Engineer: The target is the large ribosomal subunit protein uL23 from the Microgenomates group, possibly a single domain of it. Target sequence: MKHVVFKPRISEKSLDLASTGWYTFVVGNNARKEEITKAVNDLYGVTVTDVRTANVVGKERRVGKNRKVLRKSDWKKAFVRLSKGQKIDAFEVTSEGEKKT
The binder is an antibody Fv, numbered sequentially along each chain. Starting heavy and light chains: VH: EVQLVESGPSLVKPSQTLSLTCSVTGDSVKSSLWNWIRKFPGNKLEFMGYIFPKGYAFYKPSLKSRISITRDTSKNQYFLQLNSVTAEDTATYYCARVLQIPDEYEEYMDYWGQGTSVTVSS VL: DIQMTQTTSSLSASLGDGITISCRASQDILSFVNWYQQKPDGTVKLLIYYLDDLQSGVPSRFSGSGSGTDYSLTISNLEQEDIATYFCQQYSYTTSTFGGGTKLEIK

The predicted pose of the binder on its target:
Amino acid sequence: MKHVVFKPRISEKSLDLASTGWYTFVVGNNARKEEITKAVNDLYGVTVTDVRTANVVGKERRVGKNRKVLRKSDWKKAFVRLSKGQKIDAFEVTSEGEKKT
Amino acid sequence: EVQLVESGPSLVKPSQTLSLTCSVTGDSVKSSLWNWIRKFPGNKLEFMGYIFPKGYAFYKPSLKSRISITRDTSKNQYFLQLNSVTAEDTATYYCARVLQIPDEYEEYMDYWGQGTSVTVSS
Amino acid sequence: DIQMTQTTSSLSASLGDGITISCRASQDILSFVNWYQQKPDGTVKLLIYYLDDLQSGVPSRFSGSGSGTDYSLTISNLEQEDIATYFCQQYSYTTSTFGGGTKLEIK
């Protein structure tokens, strides 16, 4: 499958989800859950146990003298859950109170 | 209007810790996403890490073992510490506000400090 | 990490000209590209975010374009205040990366 998983997405929301075992990715618009599972398993050496997706509507703007609407490409987010004890290091963070005791 | 001002030493000796402060006005350090960026001689820019509104810090992997980004919300400041510096850490250091729109996948730095030049030399 | 390459480190142009600054990514960055301007005094400003959206207060003579691995900033009707170094930035991955900059000078 070409370009099924494009990148991990780091945001405050995705980091909160990672603490509960859900990892967020940008995926191809036509990516199916089975394709996403395989791609993440292969890319990170993990076992994906659940996949959820959400479409993100591309941003619109008006251009030119005719005020035509130009719409940027739609996106798809994937939320993947891993087997217990597995992590994806790209989502690793440090809490604010880490400095010491 | 949001303003950011970097402060700290301009010269640090090798093996010491580089400590910088970003003082913020016009926005709350607690409510936004903030980062540190450095510019090496030769114009190479490098993202170093962020601190999020909830206080999580995320670091560039190559720096993770020696970097710390923290904040003091009562003073409206956030900080960079970089341990065990070498001459390769000589750069101009910038603080910046990051705007991130998760549902639209927009992420950019809309306000930057003026930068502070740091030399690591014996 | 994704490498961003601005192969032209310096450009010279005349007032009123148009120029194009190129930026190439080592892999597809899905149009997740921003452009920044650094003036000679060191001041850095965001020009364009998310491929082609102009930041508030940026003149419409600035525009962004591209797809896949190849992206461009175009400045038309050059003015004296456009003397600066221009950086592209990708933010498609967890670690954002920047191009090496293109310095614009007036002949």
Where does it sit?

Analyst: On a mostly basic, partly greasy face. Heavy-chain CDR-H2 lies over a short helix bearing target Glu12, Leu15 and Asp16, and beside the Val93 to Glu96 loop. CDR-H3 reaches target Arg9, Lys59, Trp75 and Lys77, while the light chain covers Phe6, Lys7, Pro8 and Lys72. Nothing here has been measured: a model predicts the structures and every effect on binding.

Engineer: Trial 1 combines heavy-chain tyrosine 105 to aspartate, in CDR-H3, with light-chain threonine 94 to asparagine, in CDR-L3. Is the pair expected to increase affinity for the target?

Analyst: Tyr105 packs on target Arg9, Val56 and Trp75; Thr94 packs on Pro8 and Ile10. No; no change is expected. Asp105 forms salt bridges with Lys7 and Arg9, and Asn94 keeps only Pro8. New charge pairing probably offsets the lost aromatic packing. The start remains the best design so far.

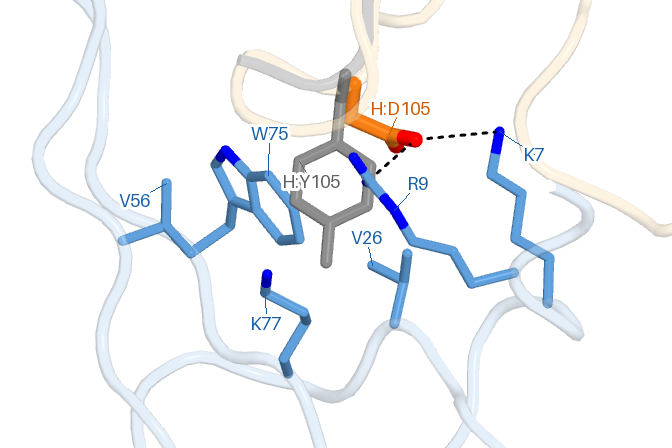
Heavy-chain tyrosine 105 to aspartate, old side chain gray and new one orange, with target Lys7, Arg9, Val26, Val56, Trp75 and Lys77 in blue. These views use one predicted model apiece and draw its polar contacts as dashes; only those that persist from model to model count as bonds in the text.

Engineer: Trial 2 has heavy-chain phenylalanine 58 to lysine, in CDR-H2, and glutamate 106 to glutamine, in CDR-H3. What's the predicted binding outcome?

Analyst: Phe58 packs on target Val93, and Glu106 forms a salt bridge with Lys59. No meaningful shift is predicted, so the start stays in place. Lys58 packs on Ile10 and hydrogen-bonds to the backbone of Ala90 and Glu92; Gln106, now uncharged, holds no steady contact. The gains at 58 may balance the lost salt bridge.

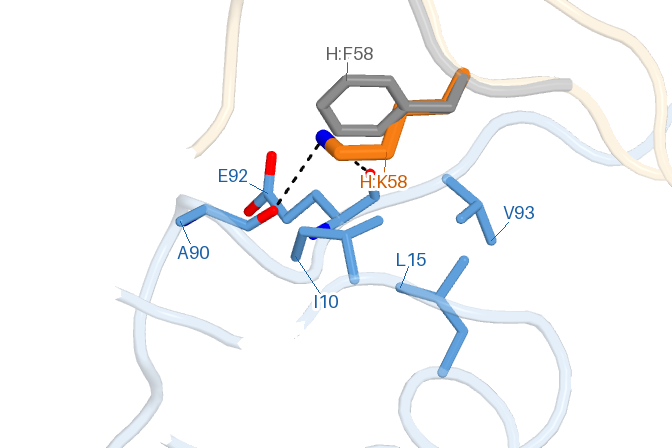
Heavy-chain phenylalanine 58 to lysine, with target Ile10, Leu15, Ala90, Glu92 and Val93.

Engineer: Trial 3 takes heavy-chain tyrosine 59 to leucine, in CDR-H2, and light-chain aspartate 52 to glutamate, in CDR-L2. Predict the outcome on complex formation.

Analyst: Tyr59 only grazes target Thr94, whereas Asp52 forms salt bridges with Arg61 and Lys72. Complex formation is predicted to be unaffected, and the start is kept. Leu59 still grazes Thr94, but Glu52 loses its steady contacts despite keeping its charge. Those salt bridges seem to contribute little to the prediction.

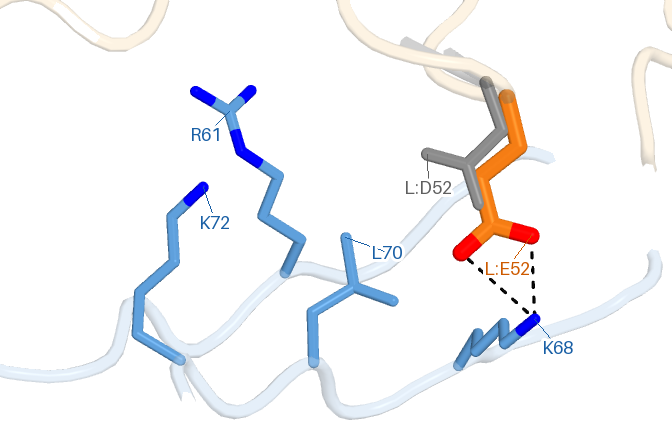
Light-chain aspartate 52 to glutamate, with target Arg61, Lys68, Leu70 and Lys72.

Engineer: Trial 4 makes four substitutions: heavy-chain phenylalanine 52 to valine, lysine 54 to phenylalanine and glutamate 104 to asparagine, plus light-chain tyrosine 50 to isoleucine. Is binding lost?

Analyst: Phe52 packs on target Ser11, Glu12 and Leu15. Lys54 packs on Glu12 and forms a salt bridge with Asp16. Glu104 lies near Lys59, and light-chain Tyr50 packs on Lys72. Yes, a large decline is predicted, and the start is kept. The model finds no dependable placement, so new contacts can't be read. Removing Lys54's positive charge beside two acids may contribute, but four changes are entangled.

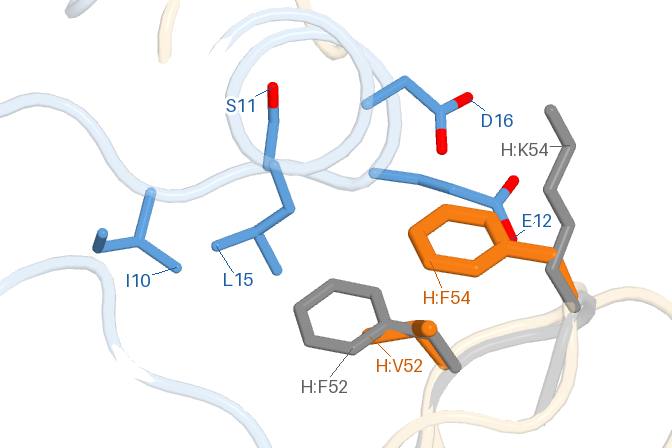
Heavy-chain lysine 54 to phenylalanine and phenylalanine 52 to valine, laid onto the earlier design's pose, with target Ile10, Ser11, Glu12, Leu15 and Asp16.

Engineer: Trial 5 puts three substitutions in CDR-H3, glutamine 100 to methionine, proline 102 to glutamate and tyrosine 105 to aspartate, and adds light-chain aspartate 52 to asparagine. Where does the variant stand relative to the best design so far?

Analyst: Gln100 packs on target Ser11 and hydrogen-bonds to the backbone of Ile10. Pro102 makes only slight contact with Arg9 and Lys77; Tyr105 and Asp52 have the contacts already described. It is predicted to be level with the reference, which stays. Met100 keeps Ser11, Glu102 finds no steady partner, Asp105 packs on Trp75, and Asn52 hydrogen-bonds to Lys72. The polar and packing losses appear tolerable together.

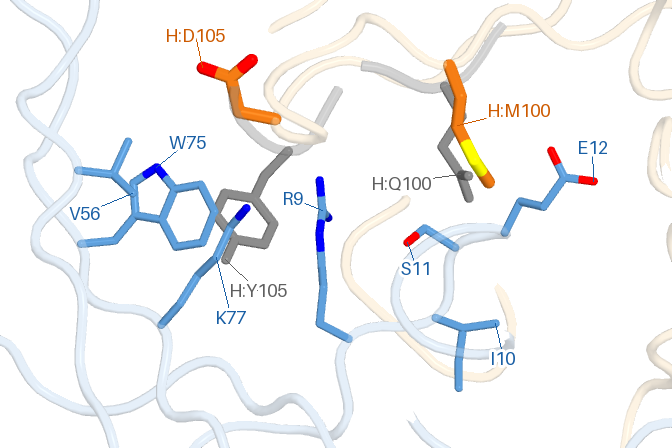
Heavy-chain tyrosine 105 to aspartate and glutamine 100 to methionine, with target Arg9, Ile10, Ser11, Glu12, Val56, Trp75 and Lys77.

Engineer: For trial 6, I have heavy-chain proline 102 to glutamate again, now with light-chain serine 92 to leucine, in CDR-L3. What happens to binding?

Analyst: Pro102 is as before, and Ser92 makes only slight contact with target Lys7. Binding is predicted to increase. Glu102 forms salt bridges with Arg9 and Lys77, while Leu92 packs on Phe6. Opposite charges and greasy contact plausibly help, though the two effects aren't separated. Both substitutions carry forward.

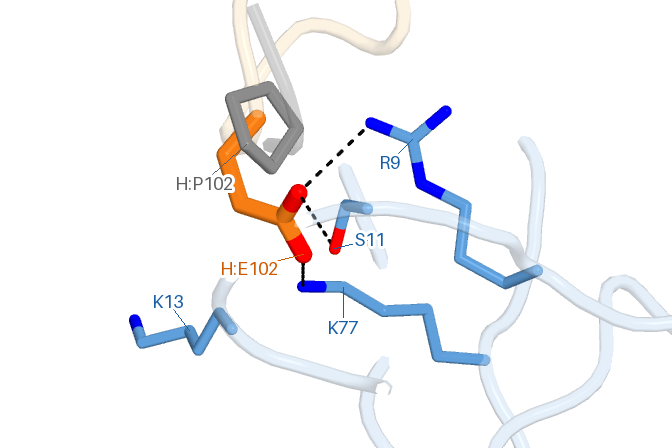
Heavy-chain proline 102 to glutamate, with target Arg9, Ser11, Lys13 and Lys77.

Engineer: Trial 7 pairs heavy-chain lysine 54 to glutamate with glutamine 100 to glycine. Is it expected to increase affinity?

Analyst: Lys54 pairs with target Asp16 and packs on Glu12; Gln100 touches Ile10 and Ser11. No; a large decrease is expected, so the trial 6 design stays. Again no dependable placement emerges. Glu54 would put negative charge near two target acids, a likely liability, but glycine 100 could also contribute.

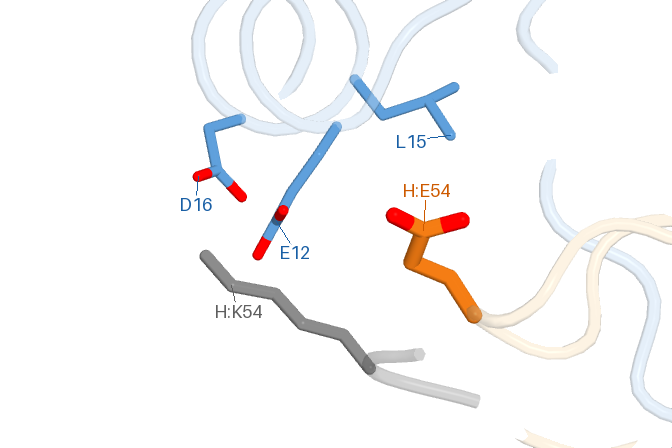
Heavy-chain lysine 54 to glutamate, with target Glu12, Leu15 and Asp16.

Engineer: Trial 8 has heavy-chain tyrosine 56 to glutamate, in CDR-H2, and glutamate 106 to arginine. What's the predicted binding outcome?

Analyst: Tyr56 packs on target Glu12, Leu15 and Val93 and hydrogen-bonds to Asp16; Glu106 pairs with Lys59. No meaningful shift is predicted, and the trial 6 design is retained. Glu56 keeps only Val93, and Arg106 sits near like-charged Lys59. A new salt bridge from heavy-chain Glu107 to Arg9 may compensate.

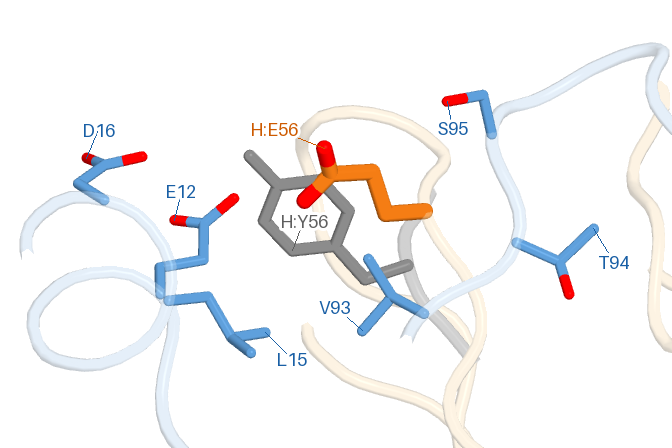
Heavy-chain tyrosine 56 to glutamate, with target Glu12, Leu15, Asp16, Val93, Thr94 and Ser95.

Engineer: Trial 9 changes heavy-chain glycine 55 to valine and glutamate 102 to leucine, and light-chain tyrosine 50 to phenylalanine and leucine 92 to phenylalanine. Predict the outcome on complex formation.

Analyst: Gly55 skims target Thr94 to Glu96, Glu102 pairs with Arg9 and Lys77, Tyr50 packs on Lys59, and Leu92 packs on Phe6. Complex formation is predicted to be strongly disfavoured; the trial 6 design stays. The binder shifts: Leu102 barely meets Gly58, and heavy-chain Arg71 loses its salt bridge with Glu96. Phe92 still packs on Phe6. Lost charge pairing may matter, but no single substitution can be blamed.

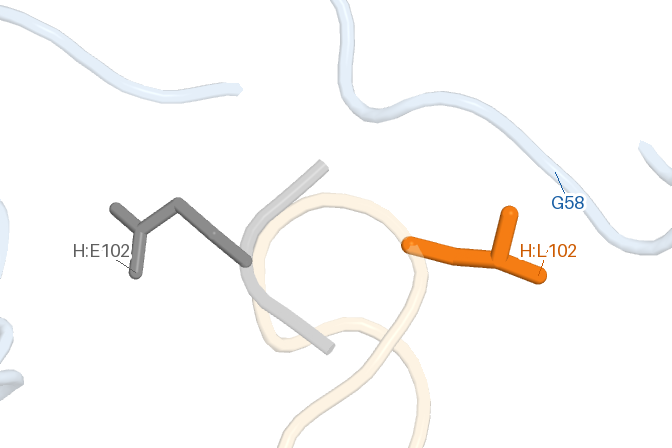
Heavy-chain glutamate 102 to leucine, the old binder laid onto the new pose, with target Gly58.

Engineer: Trial 10 takes heavy-chain proline 53 to tyrosine, in CDR-H2, and glutamate 104 to glutamine. Is binding lost?

Analyst: Pro53 packs on target Glu12, and Glu104 on Lys59. Yes, binding is predicted to decline, leaving the trial 6 design ahead. Tyr53 still packs on Glu12, but Gln104 loses steady contact, and neighbouring Tyr56 leaves Glu12, Leu15 and Asp16. The bulkier residue 53 may disturb Tyr56, though the lost charge at 104 is a rival explanation.

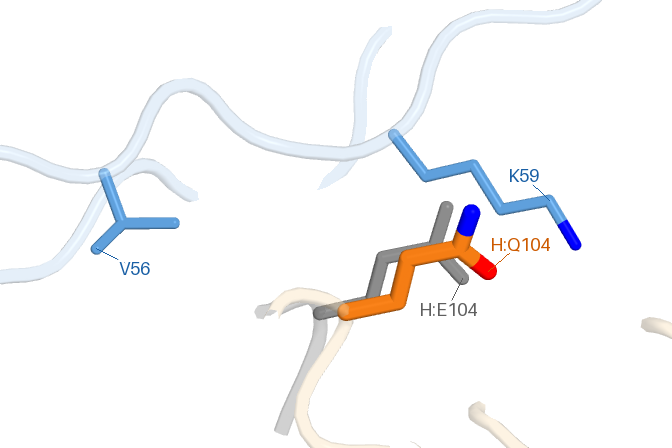
Heavy-chain glutamate 104 to glutamine, with target Val56 and Lys59.

Engineer: Trial 11 is confined to the light chain: glutamine 27 to threonine, in CDR-L1, and tyrosine 50 to glutamate. Where does it stand against the best design so far?

Analyst: Gln27 hydrogen-bonds to target His3, and Tyr50 packs on Lys59. It is predicted to fall behind, so the trial 6 design stays. Thr27 barely reaches His3; Glu50 still packs on Lys59. The pose shifts, with heavy-chain Glu104 gaining salt bridges while Gln100 loses Ile10 and Ser11. These mixed contacts don't clearly explain the result.

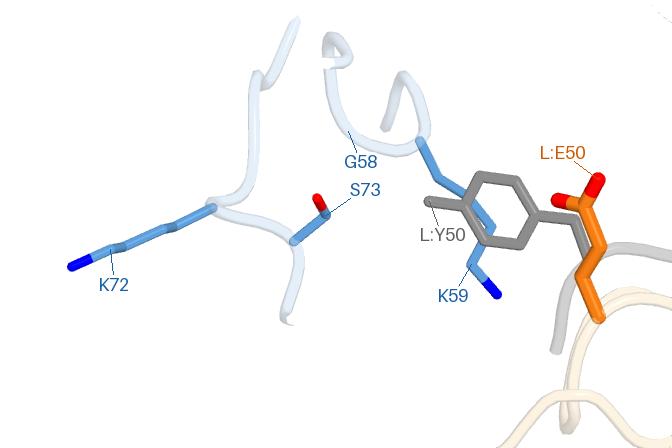
Light-chain tyrosine 50 to glutamate, with target Gly58, Lys59, Lys72 and Ser73.

Engineer: In trial 12, heavy-chain tyrosine 105 becomes isoleucine and light-chain leucine 51, in CDR-L2, becomes aspartate. What happens to binding?

Analyst: Tyr105 now packs on target Lys7, Arg9, Val26 and Trp75; Leu51 just grazes Arg61. Binding is predicted to stay put, and so does the best design. Ile105 keeps Val26 and Trp75, while Asp51 has no steady contact. Greasy packing apparently suffices at 105, without an aromatic ring.

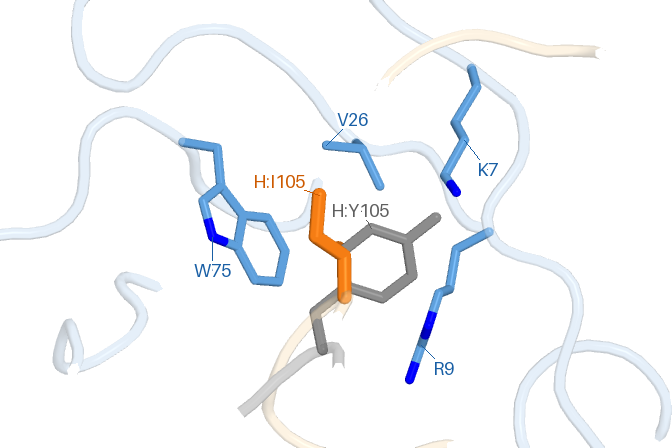
Heavy-chain tyrosine 105 to isoleucine, with target Lys7, Arg9, Val26 and Trp75.

Engineer: Trial 13 joins heavy-chain alanine 57 to leucine, in CDR-H2, with light-chain leucine 92 to aspartate. Is it expected to increase affinity?

Analyst: Ala57 shares a backbone hydrogen bond with target Thr94; Leu92 packs on Phe6. No; no change is expected, and the trial 6 design remains. Leu57 keeps that bond and adds packing on Glu96, while Asp92 moves to Lys7. The added packing may offset the lost greasy contact.

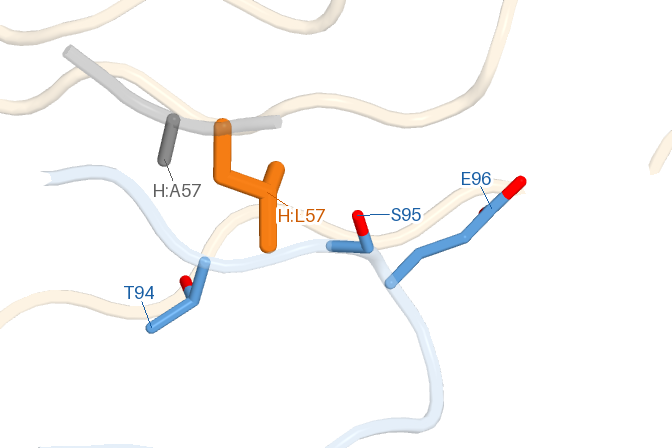
Heavy-chain alanine 57 to leucine, with target Thr94, Ser95 and Glu96.

Engineer: Trial 14 has heavy-chain tyrosine 56 to arginine and glutamate 102 back to proline. What's the predicted binding outcome?

Analyst: Tyr56 covers target Glu12, Leu15, Asp16 and Val93; Glu102 pairs with Arg9 and Lys77. No meaningful shift is predicted, so Tyr56 and Glu102 are kept. Arg56 forms salt bridges with Glu12 and Asp16, but Pro102 has no steady contact. New charge pairing on the helix may cover the loss at 102.

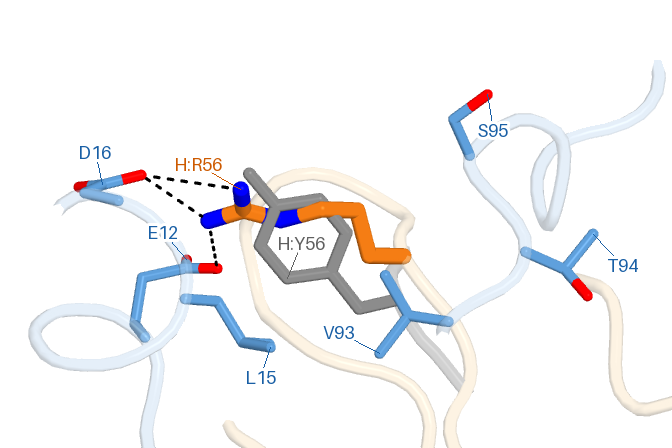
Heavy-chain tyrosine 56 to arginine, with target Glu12, Leu15, Asp16, Val93, Thr94 and Ser95.

Engineer: Trial 15 makes four substitutions: heavy-chain phenylalanine 58 to isoleucine, aspartate 103 to glutamate and tyrosine 105 to leucine, with light-chain leucine 30 to isoleucine, in CDR-L1. Predict the outcome on complex formation.

Analyst: Phe58 packs on target Ile10, Asp103 grazes Val56, Tyr105 packs around Trp75, and Leu30 packs on Phe6. Complex formation is predicted to be favoured. Ile58 packs on Leu15 and Val93, Leu105 keeps Val26 and Trp75, Ile30 adds His3, and Glu103's backbone hydrogen-bonds to Trp75. Greasy side chains suit these apolar neighbours, though individual credit is unresolved. All four join Glu102 and Leu92 in the best design so far.

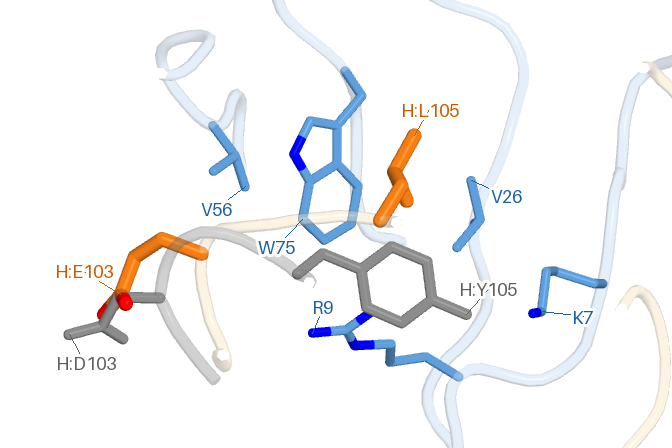
Heavy-chain tyrosine 105 to leucine and aspartate 103 to glutamate, with target Lys7, Arg9, Val26, Val56 and Trp75.

Engineer: Trial 16 returns heavy-chain leucine 105 to tyrosine and changes light-chain tyrosine 50 to glutamine. Is binding lost?

Analyst: Leu105 packs on target Val26 and Trp75; Tyr50 barely meets Lys72. Yes, a large decline is predicted, and the trial 15 design stays. Tyr105 gains packing on Arg9 and Lys77, but Gln50 has no steady contact and heavy-chain Glu104 loses its salt bridge with Lys59. That lost charge pair may contribute, yet the contacts don't fully explain so large a drop.

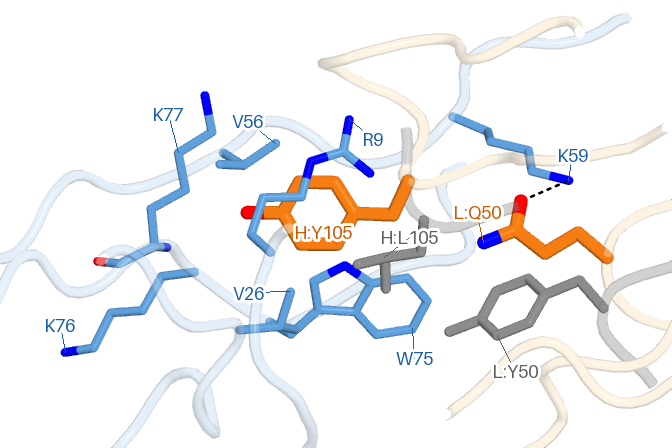
Heavy-chain leucine 105 to tyrosine and light-chain tyrosine 50 to glutamine, with target Arg9, Val26, Val56, Lys59, Trp75, Lys76 and Lys77.

Engineer: Trial 17 stays in CDR-H2, with heavy-chain phenylalanine 52 to methionine and alanine 57 to isoleucine. Where does it stand relative to the best design so far?

Analyst: Phe52 packs on target Ser11, Glu12 and Leu15, and Ala57 shares its backbone bond with Thr94. It is predicted to move ahead, so both substitutions are kept. Met52 retains all three contacts; Ile57 keeps the bond and adds packing on Thr94. That extra packing may help, but the pair isn't separated.

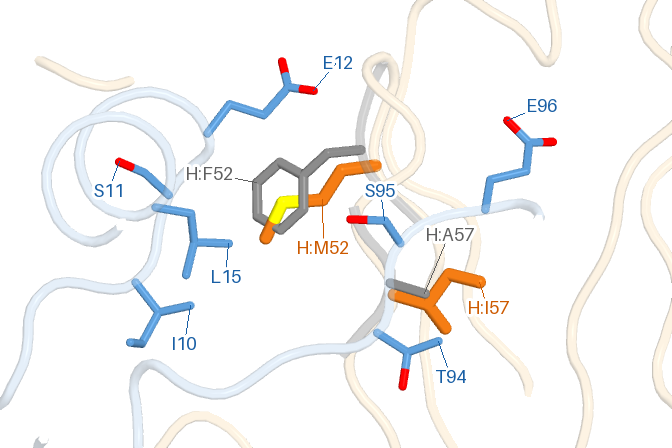
Heavy-chain phenylalanine 52 to methionine and alanine 57 to isoleucine, with target Ile10, Ser11, Glu12, Leu15, Thr94, Ser95 and Glu96.

Engineer: Which design is best overall?

Analyst: The trial 17 variant, predicted to be far ahead of the start. Its heavy and light chains: VH: EVQLVESGPSLVKPSQTLSLTCSVTGDSVKSSLWNWIRKFPGNKLEFMGYIMPKGYIIYKPSLKSRISITRDTSKNQYFLQLNSVTAEDTATYYCARVLQIEEELEEYMDYWGQGTSVTVSS VL: DIQMTQTTSSLSASLGDGITISCRASQDIISFVNWYQQKPDGTVKLLIYYLDDLQSGVPSRFSGSGSGTDYSLTISNLEQEDIATYFCQQYLYTTSTFGGGTKLEIK

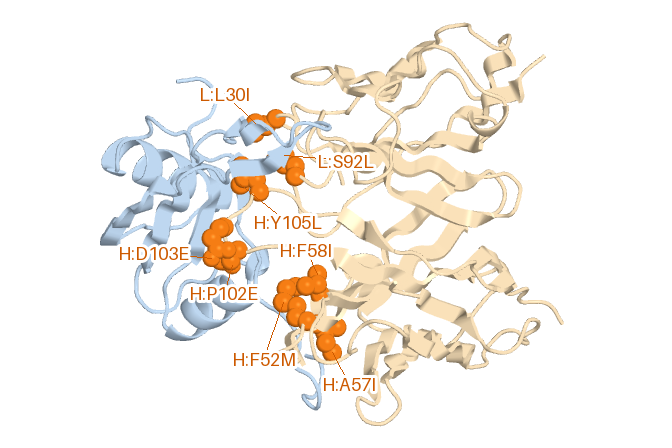
The whole final complex, target pale blue and binder pale orange, with side chains that differ from the start as orange spheres.

Engineer: What does this target want from a binder?

Analyst: The predictions favor a positive charge at heavy-chain 54, facing target Glu12 and Asp16; both trials that removed it fell far behind, though always alongside other changes. At 52, a large greasy residue, Phe or Met, covers Ser11 to Leu15. Position 56 accepts Tyr, Glu or Arg. Ile at 57 and 58 belongs to designs that moved ahead, but neither is proven alone.

In CDR-H3, acids suit the basic patch. Glu104 is worth keeping, since both trials that neutralised it lost ground, again in combination. Glu102 can help, yet reverting it to Pro alongside Arg56 cost nothing. Position 105 wants packing on Val26 and Trp75, and Leu serves in the best design.

On the light chain, Ile30 and Leu92 suit the area around Phe6, although Asp92 was tolerated. Be wary of replacing Tyr50: all four attempts lost ground, each with other changes, and its few contacts don't explain why. Avoid, above all, negative charge at heavy-chain 54 and bundled changes that hide which residue matters.